# Fitting a nanobody to a tetratricopeptide repeat protein

The surface this nanobody covers is a stretch of helices and connecting loops on a tetratricopeptide repeat protein from Prevotellaceae. It mixes exposed hydrophobic side chains with polar and charged ones.

Target sequence: MKLFRNLFRKKERKEPEVTVAEHERPIFEGQEAATEESAQTAESSDSLLDTFNRLQQQADKSPEDTDLLLRMAEIAYQLKDYVAMQDACEKAIVVDNRLLRAYHLYAQACSAQHDTINAIAMSTKAIMLLEEQDTAYPSAAELYRLRGQQLMLVGDKAGAETDMKKMLQLDSSAARQVSGDFEAEGRD

Starting nanobody: QVQLQESGGGLVQAGGSLRLSCAASGRTSNIDIMGWYRQAPGKERELVATIFDNGYTVYADSVRGRFTIARDNAKNTVYLQMNSLNPEDTAVYYCNAQNTLIIGGSGPTYWGQGTQVTVSS

Residues are numbered sequentially along each chain, with no antibody numbering scheme. Every structure and every effect on binding described here comes from computation, not experiment.

At the start, the binder's CDR2 lies across the target's Ile120, Ala121, Thr124, Met128 and Leu151. Its framework meets the target around Asp156, and its CDR3 reaches Glu90 and Asp115. Each design edits the running best, initially this starting nanobody, and is compared with it.

## 1. Q98R

The binder's Gln98, in CDR3, only grazes the target's Ile117 and Asn118. Judging by predicted binding, should we keep or toss Q98R?

Keep it: predicted binding improves, and this design becomes the running best. Arg98 forms a salt bridge with the target's Asp115, rests against Ile117 and hydrogen-bonds to Asn118. The binder's Leu101 also gains contact with the target's Tyr106. Arginine probably suits this site because its long stem can cover a hydrophobic neighbor while its positive tip reaches the acid.

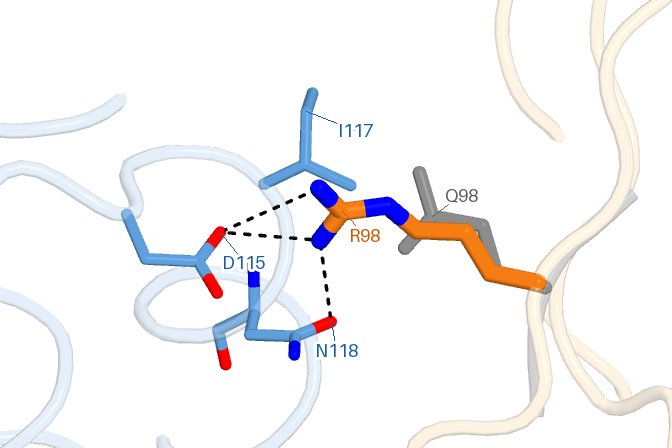
Q98R beside the target's Asp115, Ile117 and Asn118, with the old side chain gray, the new one orange and target residues blue. Throughout, dashed lines are the polar contacts of just the one model drawn; a bond that most other predictions lack is treated as absent in the text.

## 2. F52T and R98Y

The binder's Phe52, in CDR2, sits against the target's Ile120 and Ala121, while Arg98 engages Asp115, Ile117 and Asn118. Would swapping the running best for the F52T and R98Y variant improve predicted binding?

No, it would be a large setback. The model cannot place this variant reliably, so its contacts are unknown. Threonine offers less hydrophobic surface than phenylalanine, and tyrosine lacks arginine's charge. Either edit, or both, could be responsible.

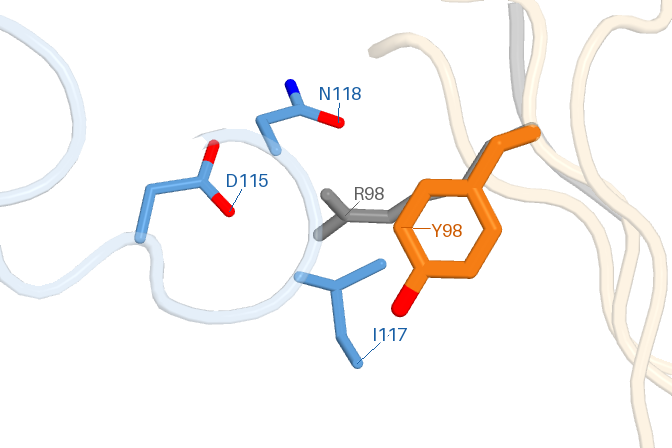
R98Y, with the variant laid onto the earlier design's pose, near the target's Asp115, Ile117 and Asn118.

## 3. V58H

The binder's Val58, in CDR2, nestles against the target's Leu151 and Asp156. Does the V58H variant show enhanced predicted affinity over the running best?

No, it is greatly diminished, and no trustworthy pose emerges. A plausible inference is that the site is snug, and that a larger, more polar ring fits poorly where valine meets leucine.

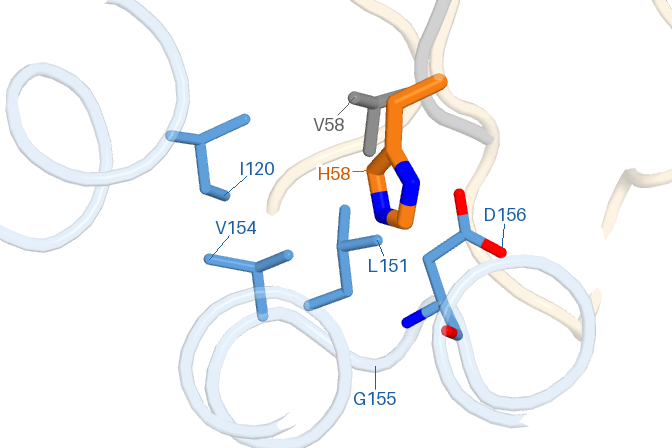
V58H, with the variant laid onto the earlier design's pose, near the target's Ile120, Leu151, Val154, Gly155 and Asp156.

## 4. I102R

The binder's Ile102, in CDR3, makes a backbone hydrogen bond to the target's Glu90. Does I102R help or hurt predicted binding?

It helps, and this design takes over as the running best. Arg102 retains the backbone bond, while elsewhere the binder's Ile33 loses contact with the target's Ala121, Ile103 its backbone bond to Glu90, and Ser106 its hydrogen bond to Asp115. These contacts do not explain the gain. A positive charge may suit the target's nearby Asp87 and Glu90, although no salt bridge appears.

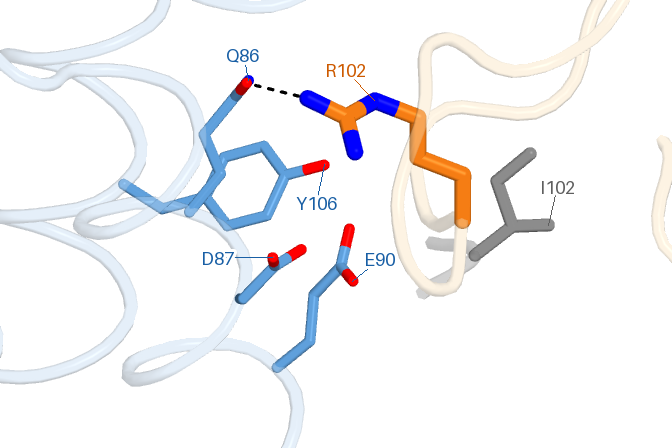
I102R near the target's Gln86, Asp87, Glu90 and Tyr106.

## 5. G105D

The binder's Gly105, in CDR3, has no lasting contact with the target. Is the G105D variant predicted to be a stronger binder than the running best?

No, it is roughly equivalent, and the edit is not carried forward. Asp105 finds no regular partner either, so its charge presumably sits too far from the target to matter.

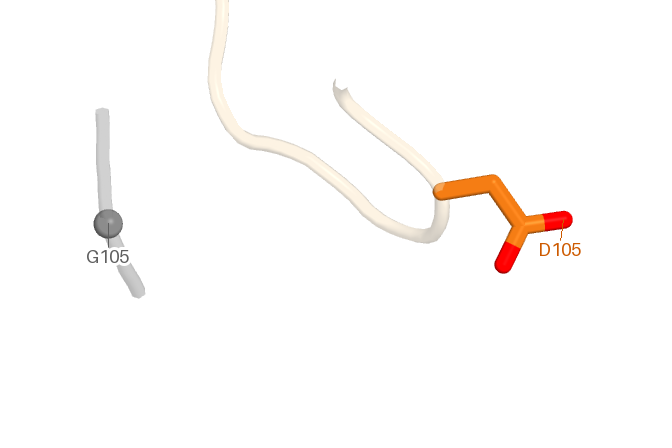
G105D, with the old binder laid onto the new pose and no target residue close enough to draw.

## 6. Y56M and G104S

The binder's Tyr56, in CDR2, leans on the target's Thr124 and Arg147, and Gly104, in CDR3, brushes Glu90. Do Y56M and G104S together tend to improve or spoil predicted binding?

They tend to spoil it, so both are dropped. Met56 still meets Thr124 and Arg147, while Ser104 lightly touches the target's Val83 and Gln86 instead of Glu90. The binder's Asp61 loses a hydrogen bond to the backbone of the target's Ala158. Flexible methionine may fit less well than a flat ring, or serine may restrict the loop; this design cannot separate the two.

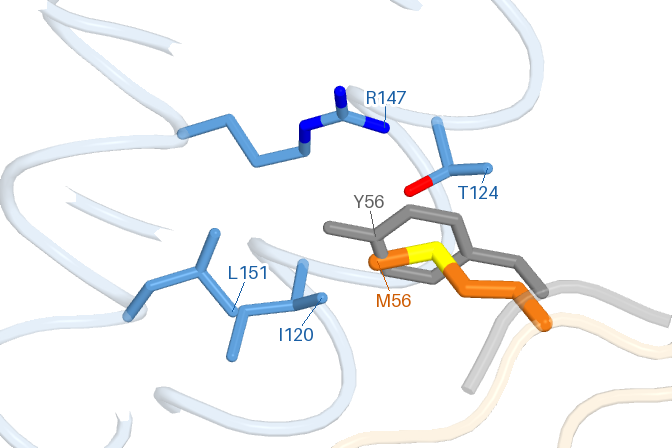
Y56M near the target's Ile120, Thr124, Arg147 and Leu151.

## 7. I103L

The binder's Ile103, in CDR3, lies against the target's Glu90. On predicted binding, is I103L one to keep or toss?

Either would do: predicted binding is about the same, and Ile103 stays. Leu103 meets Glu90 through a backbone hydrogen bond, and the binder's Ile33 regains the target's Ala121. The exact side-chain shape seems unimportant beside this charged surface.

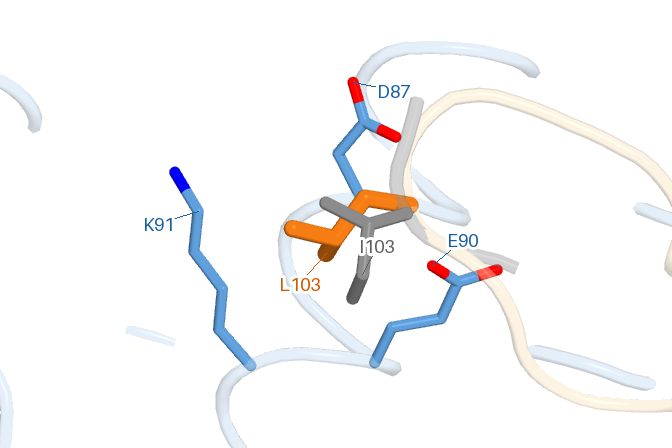
I103L near the target's Asp87, Glu90 and Lys91.

## 8. R98F

The binder's Arg98 pairs with the target's Asp115, covers Ile117 and hydrogen-bonds to Asn118. Would trading the running best for the R98F variant improve predicted binding?

No, it would be a major step back. Phe98 keeps only the Ile117 contact, and the pose shifts. The binder's Thr100 and Leu101 lose their hold on the target's Tyr106, and Ile33 slips from Ile117 to Ala121. New contacts from the binder's Tyr37 to Ile117 and from its Gly104 backbone to Glu90 do not compensate. This lone edit suggests that arginine's polar interactions anchor CDR3 in a way a hydrophobic ring cannot.

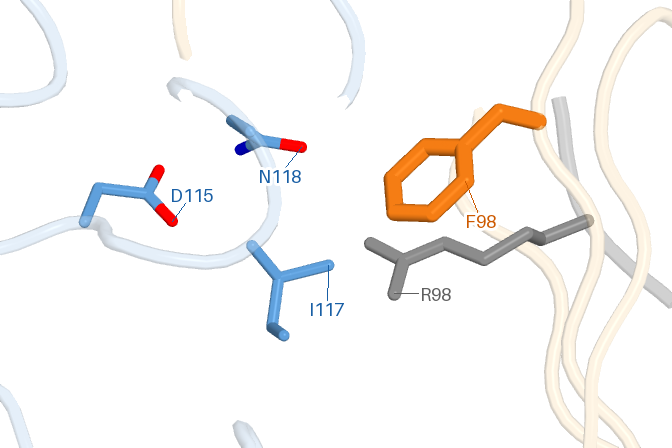
R98F near the target's Asp115, Ile117 and Asn118.

## 9. F52Y and V58M

The binder's Phe52 covers the target's Ile120 and Ala121, and Val58 adjoins Leu151 and Asp156. Is affinity predicted to be enhanced with F52Y and V58M?

No, it is sharply diminished, with no dependable pose, and both edits are discarded. Tyrosine adds a hydroxyl at a hydrophobic patch, and methionine is longer than valine. Crowding at position 58 would agree with V58H, but neither edit can be blamed individually.

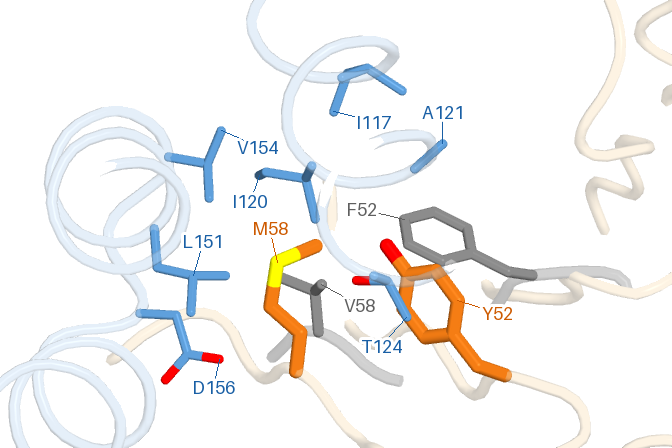
V58M and F52Y near the target's Ile117, Ile120, Ala121, Thr124, Leu151, Val154 and Asp156.

## 10. Y56N and R98S

The binder's Tyr56 rests on the target's Thr124 and Arg147, while Arg98 holds Asp115, Ile117 and Asn118. Do Y56N and R98S help or hurt predicted binding?

They hurt badly, and the variant's placement is too uncertain to read. Both edits shorten side chains that reach the target, removing a ring and a positive charge. The loss probably reflects forfeited contacts, though each edit's share is unknown.

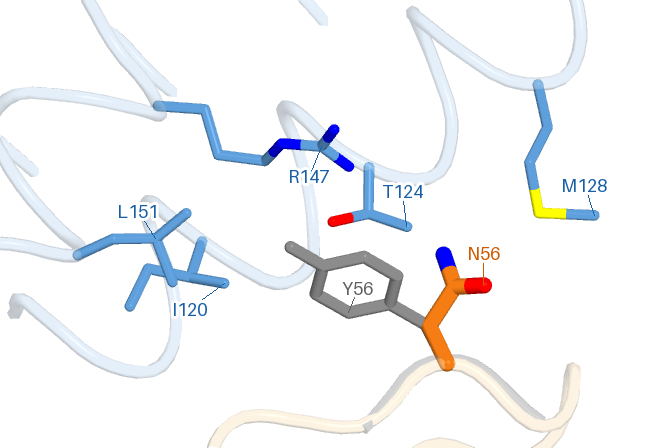
Y56N, with the variant laid onto the earlier design's pose, near the target's Ile120, Thr124, Met128, Arg147 and Leu151.

## 11. Y56W

The ring of the binder's Tyr56 touches the target's Thr124 and Arg147. Does the model make the Y56W variant a stronger binder than the running best?

No, it is predicted to be much weaker. Trp56 keeps Thr124 but loses Arg147. Farther away, the binder's Arg98 loses its hydrogen bond to the target's Asn118, and Leu101 parts from Met122. The bulkier ring may disturb how the whole nanobody sits, so being aromatic is apparently not enough here.

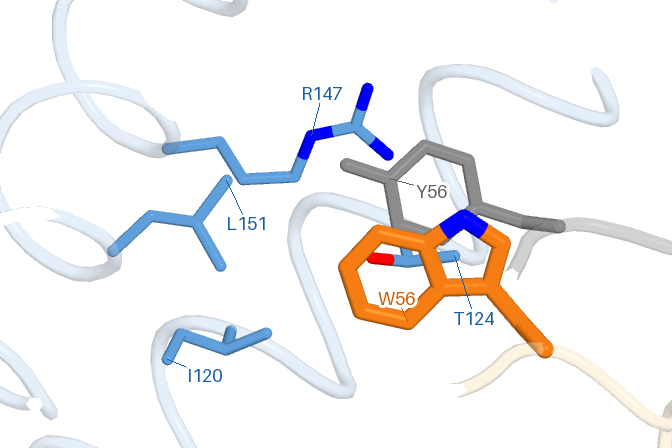
Y56W near the target's Ile120, Thr124, Arg147 and Leu151.

## 12. N54T and N99S

The binder's Asn54, in CDR2, contacts the target's Met128, and Asn99, in CDR3, skims Asn118. Are N54T and N99S expected to improve or spoil binding?

They are expected to improve it, and both enter the running best. Thr54 fits against the target's Thr124 and Lys125 as well as Met128, while Ser99 still only skims Asn118. The binder's Phe52 gains the target's Ile117, and Tyr56 gains Ile120. Threonine's compact, partly hydrophobic side chain may let CDR2 settle closer to the helix, but neither edit is tested alone, so they share the credit.

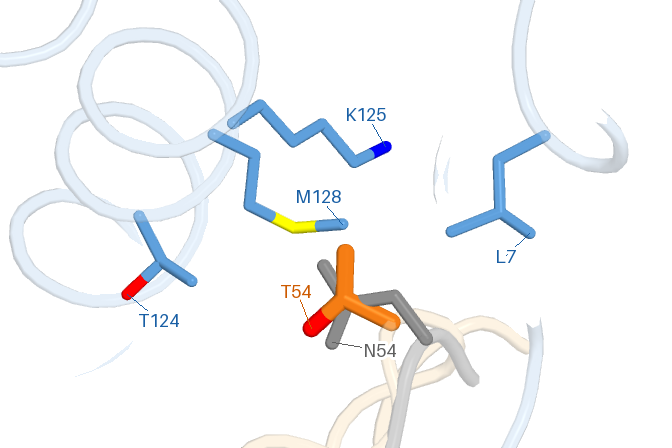
N54T near the target's Leu7, Thr124, Lys125 and Met128.

## 13. N30D

The binder's Asn30, in CDR1, makes no consistent contact with the target. Going by the prediction, do we keep or toss N30D?

It hardly matters: predicted binding is essentially unaffected, and Asn30 remains. Asp30 also stays clear of the target, which probably leaves its charge nothing to attract or repel.

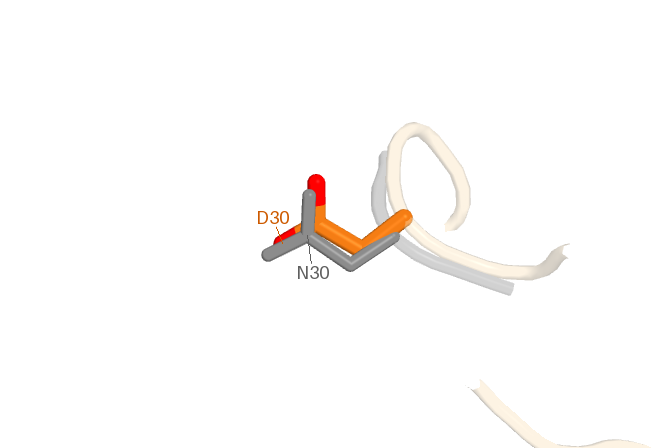
N30D, with no target residue near enough to be drawn.

## 14. I33V

The binder's Ile33, in CDR1, presses on the target's Ile117. Would replacing the running best with the I33V variant improve predicted binding?

No, it is a lateral change and is not adopted. The shorter Val33 only grazes Ile117 and Ala121. Meanwhile, the binder's Asp32 gains a salt bridge with the target's Lys125, and Thr100 gains contact with Ala121. These gains may offset the looser packing.

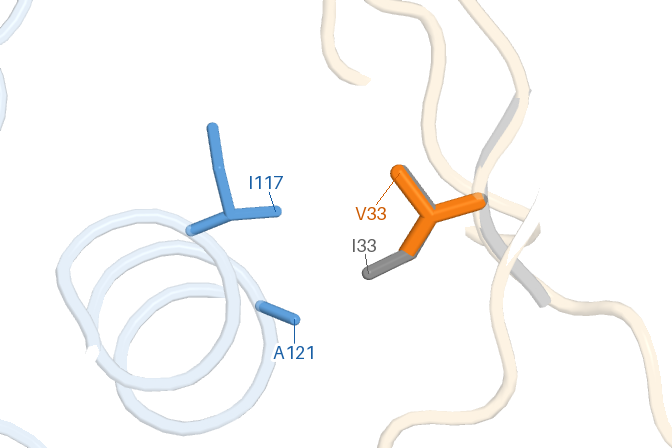
I33V, with the old binder laid onto the new pose, near the target's Ile117 and Ala121.

## 15. I103G

In the running best, the binder's Ile103 both touches the target's Glu90 and makes a backbone hydrogen bond to it. Does I103G enhance predicted affinity?

No, predicted affinity is comparable, and Ile103 is retained. Gly103 makes only faint contact with Glu90, and the pose shifts. Together with I103L, this suggests that the side chain here contributes little.

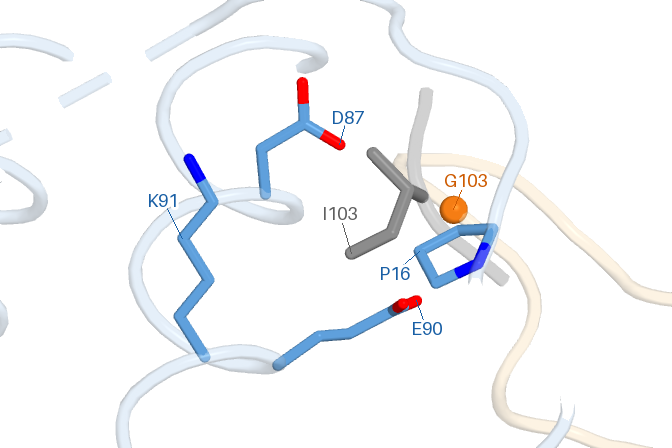
I103G near the target's Pro16, Asp87, Glu90 and Lys91.

## The resulting nanobody

The overall best is design 12, which carries N54T, Q98R, N99S and I102R. It is predicted to bind far better than the starting nanobody, and its interface is modelled with confidence.

Final sequence: QVQLQESGGGLVQAGGSLRLSCAASGRTSNIDIMGWYRQAPGKERELVATIFDTGYTVYADSVRGRFTIARDNAKNTVYLQMNSLNPEDTAVYYCNARSTLRIGGSGPTYWGQGTQVTVSS

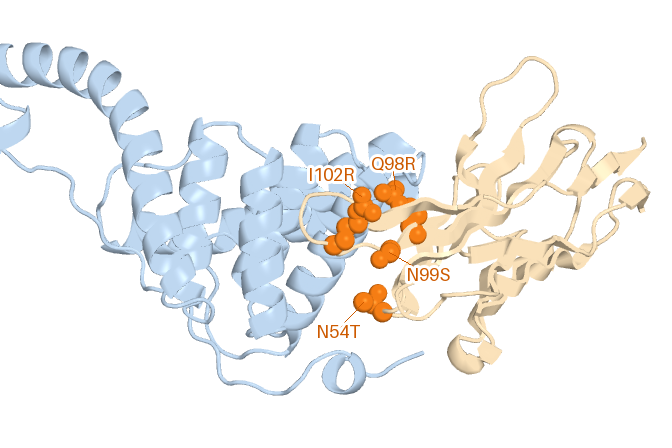
The whole final complex, with the target pale blue, the binder pale orange and side chains that differ from the start as orange spheres.

## What this target wants from a binder

The predictions favor a long, positive side chain at binder position 98, where arginine engages the target's Asp115, Ile117 and Asn118 together. They also favor the binder's Arg102 near the target's acidic Glu90, for less certain reasons. Between these residues, the binder's Thr100 and Leu101 meet the target's Tyr106 and Met122.

In CDR2, the predictions favor closely fitted, largely hydrophobic side chains: Phe52 over the target's Ile117, Ile120 and Ala121, Tyr56 by Thr124 and Arg147, and a small Val58 against Leu151. The evidence for Phe52 comes only from paired edits, as does the support for Thr54, which arrives with Ser99.

In the final model, the binder's Asp53 pairs with the target's Lys125 and its Arg64 with Asp156, while its Asp61 bonds to the neighboring loop backbone and Leu47 touches Val154. None of these binder positions is tested by an edit.

Binder positions 30, 33, 103 and 105 tolerate the edits tried without a predicted gain. The clearest things to avoid, by these predictions, are an uncharged ring in place of Arg98, tryptophan at 56 and histidine at 58.